Minibinder variants against an Archaeoglobaceae putative redox protein

The target was a putative redox protein, regulator of disulfide bond formation, from Archaeoglobaceae.

Target sequence: MKVRKSVDCIGMFCPTPLFEARKAVEEVEVGEIVEVLADDPSAKKDIPEWAERAGHEVVDVKEDDGVFIIKIRRGV

Starting binder sequence: GVDVASLSPENRMILSDLLDTARFLAETRGPRSALRVLRFAQRNFPEPKYRAVVEEVRELVEEILAANQ

Backbone model:
Amino acid sequence: MKVRKSVDCIGMFCPTPLFEARKAVEEVEVGEIVEVLADDPSAKKDIPEWAERAGHEVVDVKEDDGVFIIKIRRGV
Amino acid sequence: GVDVASLSPENRMILSDLLDTARFLAETRGPRSALRVLRFAQRNFPEPKYRAVVEEVRELVEEILAANQ
Repeated sequence: MKVRKSVDCIGMFCPTPLFEARKAVEEVEVGEIVEVLADDPSAKKDIPEWAERAGHEVVDVKEDDGVFIIKIRRGV
Repeated sequence: GVDVASLSPENRMILSDLLDTARFLAETRGPRSALRVLRFAQRNFPEPKYRAVVEEVRELVEEILAANQ
């Protein structure tokens, strides 16, 4: 699964990771994948929920050493 | 209010992202959470060229808070 764009939001707090995830998804083509790195617990909930409501697909969510790695496929 | 059509394409995109983020947080985490987006906008877009963008965010957030008092 090929990541087109990766956004590093480690050390950032709500709403920054969500805003950056939105911006990054707008910057790729439909069907392409954005990866967001964040360590704010709010981002773990907010980014997947936003993505699904916005018509995108959350294709993977992993946690590695306190960092959430969220992959979103642009759907629209 | 600001005429959104008169904003540069970049500023319209920034505004759209901020407003949608504010609405999302207000809906999912409660109306006071939209204040976080206003503070974020003020902190991250302080330059005069973004003044209209930040003002529109402030107006939406105040509207959200007033509607939920």

All structures and binding changes here were predicted by a model, not measured.

Mutant 1. F24->D + L25->G + F40->L scored far below the starting sequence. Binder F24, on helix 1, had lain against target L18, D46, E49, W50 and R53, with binder L25 also touching target L18. On helix 2, F40 had covered target P15, T16 and F19. The mutant could not be placed reliably, probably because so much nonpolar surface was gone, and glycine may also have weakened the helix.

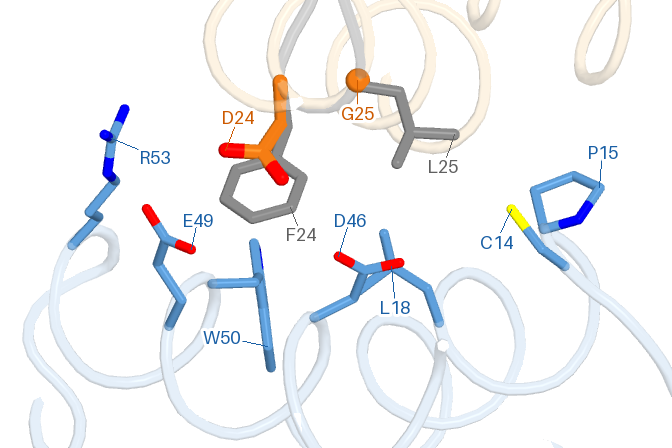
F24->D and L25->G overlaid on the parent's pose near target L18, W50 and R53, with old side chains gray, new ones orange and target residues blue. Here and below, any dashes link polar atoms that lie close in one sampled model; the description keeps to bonds found in a majority of the models.

Mutant 2. L18->A + E27->D + R29->H, all on helix 1, was computed to be unfavorable. Binder L18 had touched target F19, while E27 and R29 had formed salt bridges to target R53 and D46, respectively. R29 had also hydrogen-bonded to target S42. No dependable complex emerged, though the shorter side chains plausibly fell short of these partners.

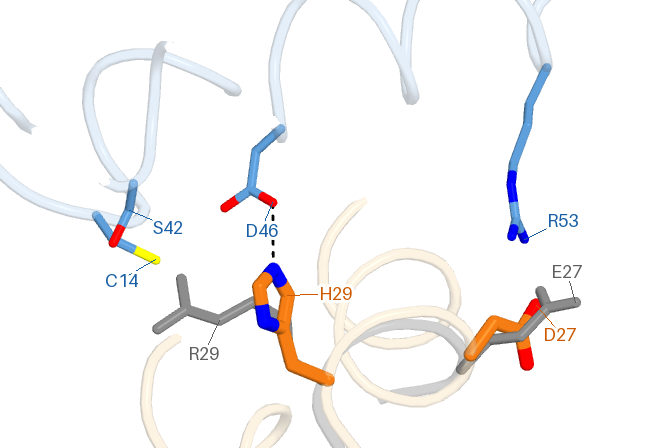
R29->H and E27->D with target S42, D46 and R53.

Mutant 3. L25->H was predicted to diminish binding sharply. This single helix 1 swap replaced a leucine resting against target L18 and left the binder's placement uncertain. A polar ring probably suited that nonpolar contact poorly.

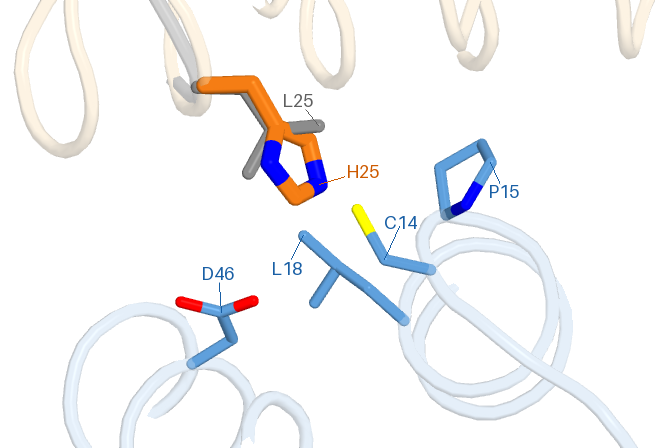
L25->H with target C14, P15, L18 and D46.

Mutant 4. I14->F + F24->Y + T28->K was much less likely to bind, by the model. Along helix 1, I14 had grazed target F19, F24 had sat against target L18 and W50, and T28 had met target E49. Burying a hydroxyl at position 24 may have been costly, but without a trustworthy structure or separate swaps, the cause stayed open.

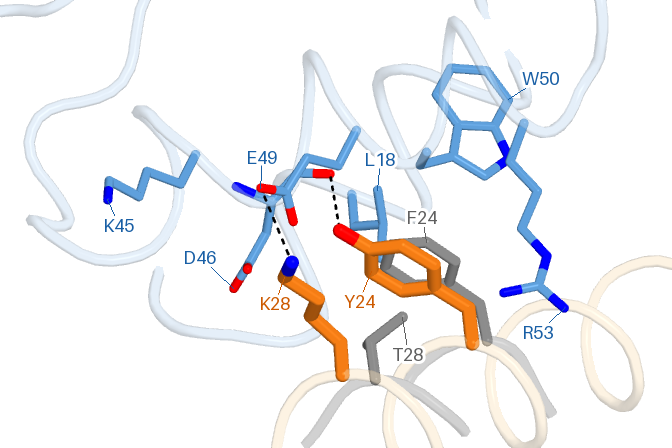
F24->Y and T28->K with target L18, E49 and W50.

Mutant 5. With D17->E + F24->L + F45->P, predicted binding was greatly reduced. Binder D17 on helix 1 and F45 in a loop had both touched target F19. Glutamate kept a negative charge that could repel target E26, and the other swaps removed two aromatic rings from the interface. The mutant had no well-defined binding mode, and lost packing was one plausible reason.

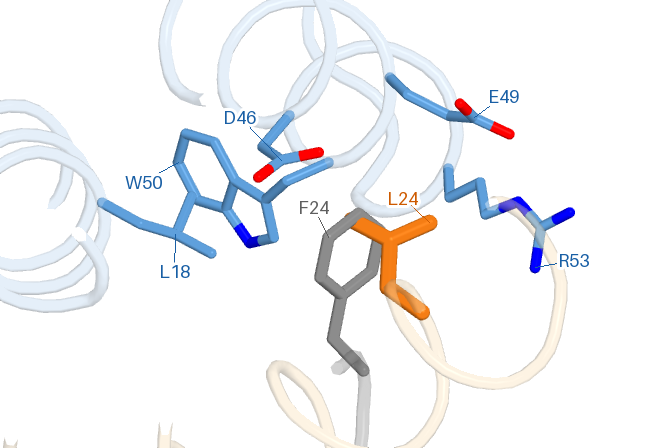
F24->L with target L18, D46, E49, W50 and R53.

Mutant 6. D20->Q scored below the parent sequence. The helix 1 aspartate had leaned on target R22 and formed a salt bridge with it, whereas glutamine made only a hydrogen bond. Binder D17, T21 and R36 picked up contacts, and V37 lost target P15. The result suggested that R22 favored a charged partner at this position.

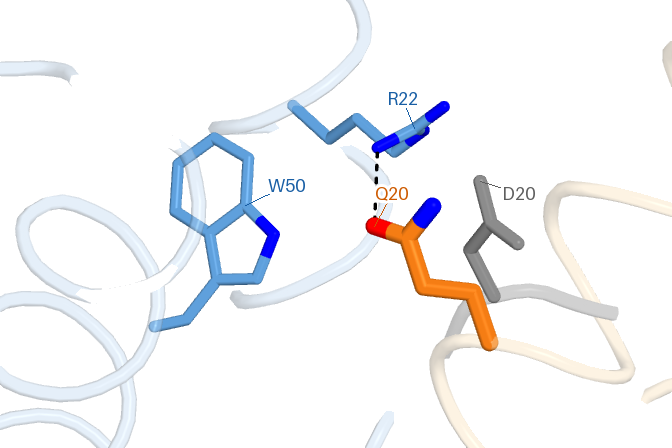
D20->Q with target R22 and W50.

Mutant 7. F40->Y left predicted binding essentially unchanged and was not kept. From helix 2, tyrosine covered target P15, T16 and F19 just as phenylalanine had, with some contacts gained and lost around it. The shared ring apparently did the work, and the hydroxyl added no clear benefit.

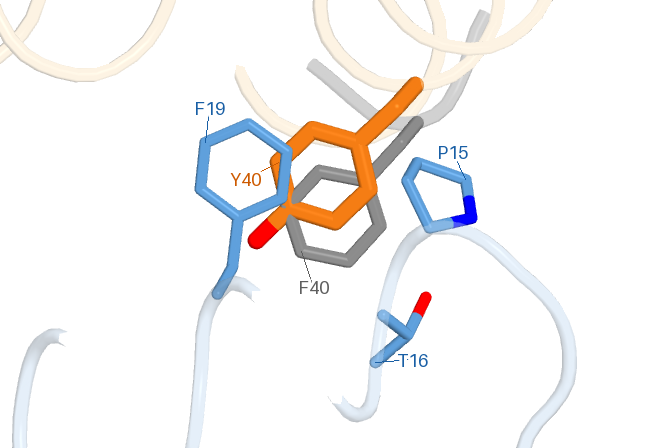
F40->Y with target P15, T16 and F19.

Mutant 8. T21->W + V37->I + F40->I was computed to be strongly unfavorable. Binder T21 on helix 1 had fitted against target L18, while V37 and F40 on helix 2 had shared target P15. The model found no convincing arrangement for the mutant. Tryptophan may have crowded a site sized for threonine, or the loss of the F40 ring may have mattered.

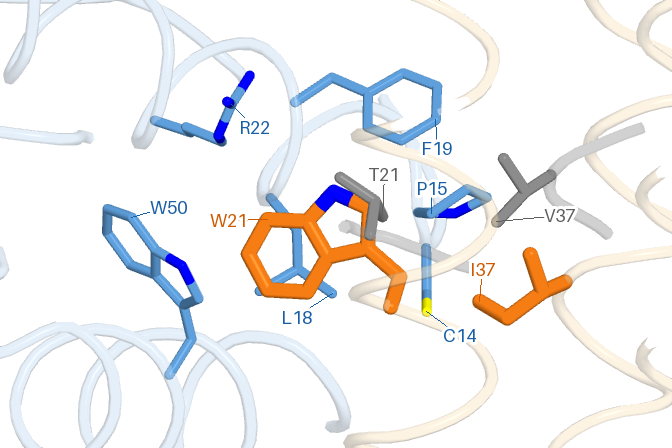
T21->W and V37->I with target P15, L18, F19 and R22.

Mutant 9. A5->E scored about level with the parent sequence and was set aside. Neither residue at this binder loop position made a lasting contact with the target, which probably explained why the added charge mattered little.

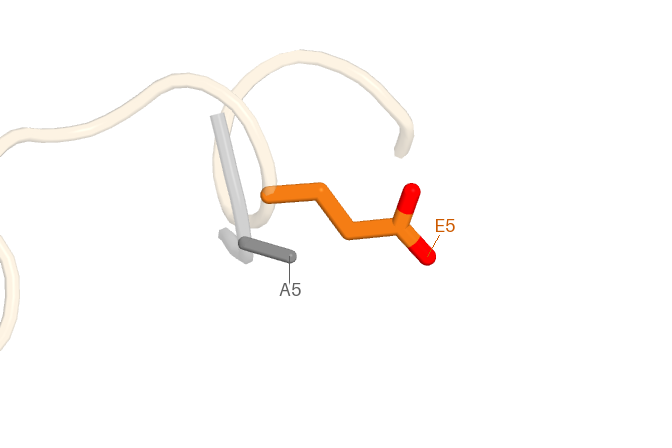
A5->E, with no target residue close enough to draw.

Mutant 10. L18->F + R36->K + F45->P was predicted to diminish binding. Binder L18 on helix 1 and loop residue F45 had both contacted target F19, while R36 on helix 2 had only brushed target C14 and P15. Disturbed packing around F19 was a reasonable guess, but the mutant's position was too uncertain to confirm it.

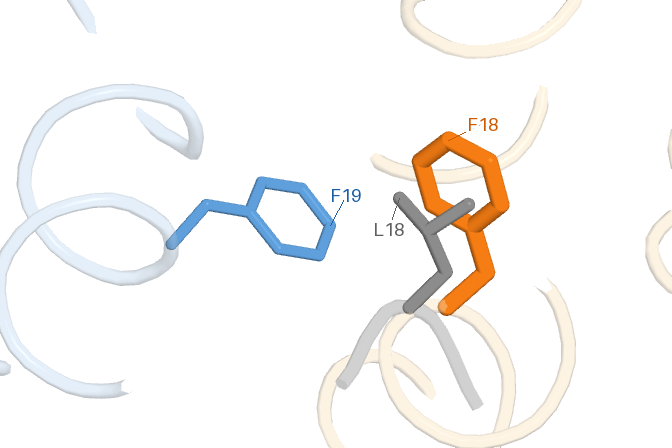
Binder L18->F with target F19.

Mutant 11. D17->I was predicted to boost binding greatly and became the parent sequence. On helix 1, aspartate had touched target F19 while sitting near the like charge of target E26. Isoleucine lay against target F19, R22 and K23, although binder D20 no longer packed against R22. Relief of repulsion probably helped, together with the fit of a branched side chain against the ring and the nonpolar stems of arginine and lysine.

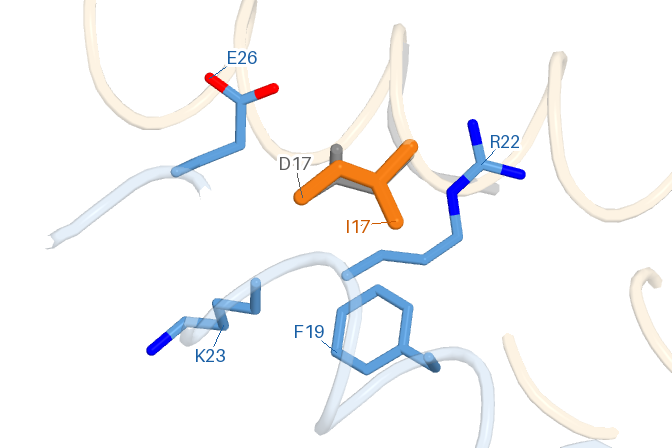
D17->I with target F19, R22, K23 and E26.

Mutant 12. N11->V scored above the parent sequence and was carried forward with I17. Neither residue at this helix 1 position held a consistent target contact, but nearby binder I14 now reached target K23. The effect may have been indirect, through a change in how the helix sat.

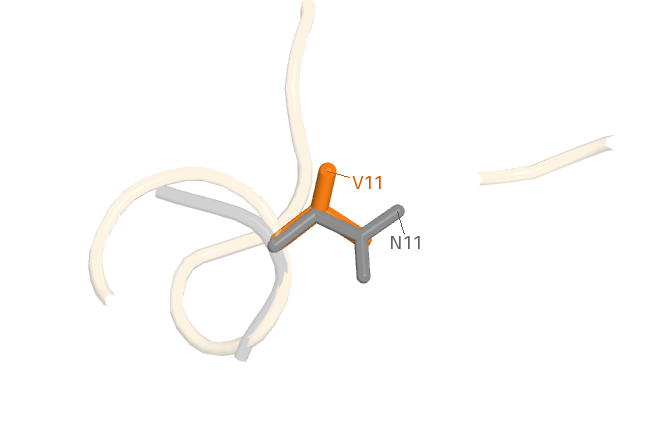
N11->V, with no target residue within drawing range.

Mutant 13. T21->F + F24->R + F40->W was far less likely to bind than the parent sequence, by the model. Binder T21 and F24 had shared target L18, and F40 had covered target P15, T16 and F19. No reliable complex was obtained. Larger rings may have clashed, and arginine would have brought a positive charge near target L18, W50 and R53, but the three effects could not be separated.

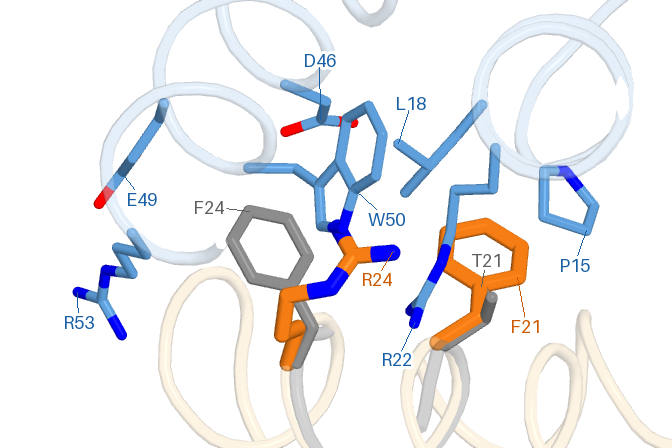
F24->R and T21->F overlaid on the parent's pose near target L18, R22, W50 and R53.

Mutant 14. With L15->R + R32->E + E63->R, predicted binding was improved, and all three swaps entered the parent sequence. They lay on helices 1, 2 and 3, respectively, without persistent target contacts before or after. Binder R29 gained a hydrogen bond to the backbone of target S42. The contacts did not show how that arose or which swap was responsible.

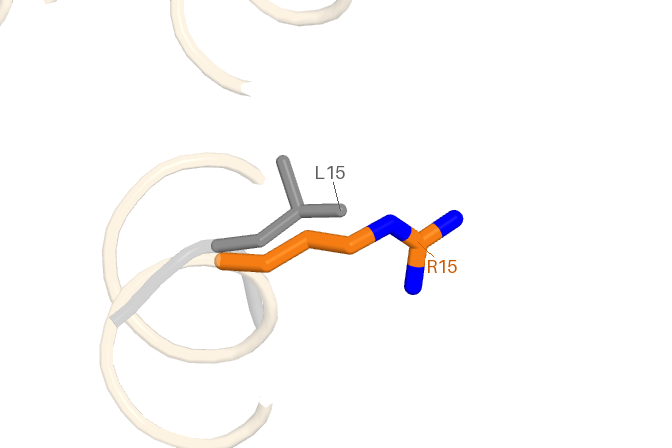
L15->R, with no target residue near enough to show.

Mutant 15. D3->N was computed to be roughly neutral and was not retained. This binder loop position had no stable target partner in either form, so removing its charge presumably changed little at the interface.

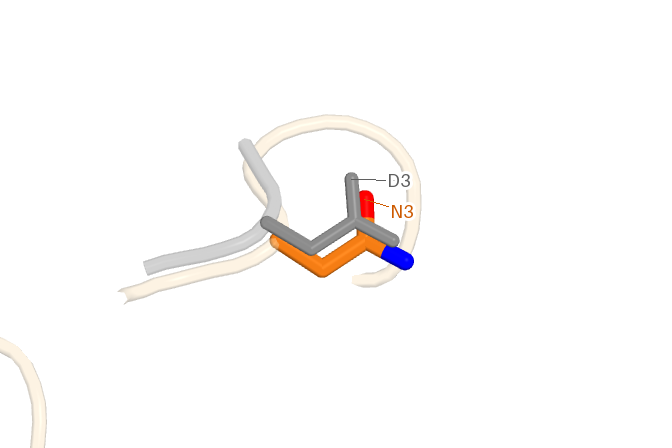
D3->N, with no target residue close enough to appear.

Mutant 16. I17->M scored far below the parent sequence. Methionine still reached target F19, R22 and K23 from helix 1. However, binder M13 lost target K23 and E26, and I14 lost target K23, while R36 gained target C14. Nonpolar character alone appeared insufficient: compact, branched isoleucine may have seated this stretch of helix better than flexible methionine did.

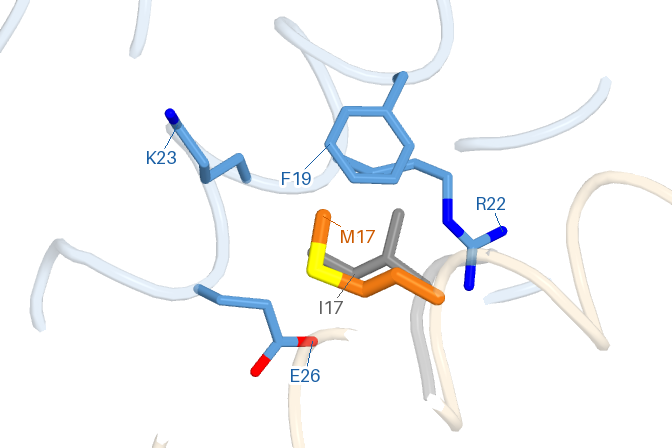
I17->M with target F19, R22, K23 and E26.

The best design was mutant 14, which carried N11->V + L15->R + D17->I + R32->E + E63->R. It scored far above the start, and its interface was predicted with confidence.

Final binder sequence: GVDVASLSPEVRMIRSILLDTARFLAETRGPESALRVLRFAQRNFPEPKYRAVVEEVRELVERILAANQ

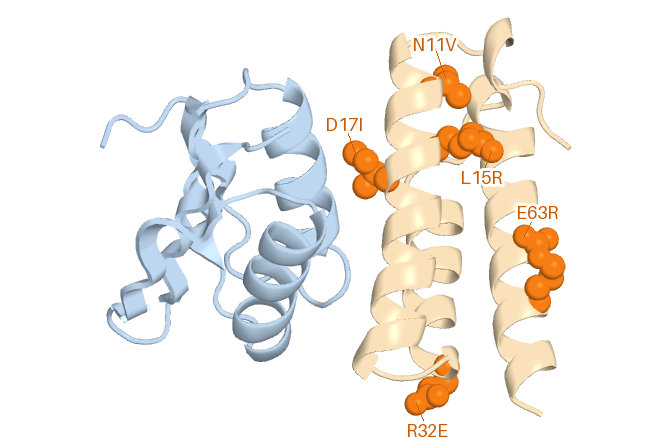
The whole final complex, with the target pale blue, the binder pale orange and side chains that differ from the start as orange spheres.

The predictions favored a binder that covered the target's nonpolar P15, L18, F19 and W50 and paired with the surrounding charges. Single swaps gave the clearest preferences on the binder: isoleucine at 17 against target F19, R22 and K23, an acidic residue at 20 facing target R22, and leucine at 25 against target L18. Position 40 accepted phenylalanine or tyrosine, and valine at 11 helped without a direct contact.

The final model also placed binder F24 against target L18 and W50, binder L18 and F45 against target F19, and binder M13 and I14 against target K23. It kept the small binder residues T21 and V37, and salt bridges from E27 and R29 to target R53 and D46. Support for these choices came only from contacts and combined swaps. The predictions argued against aspartate or methionine at 17, glutamine at 20 and histidine at 25 and, less certainly, against large rings at 21, replacing F24 or shortening the salt-bridging side chains.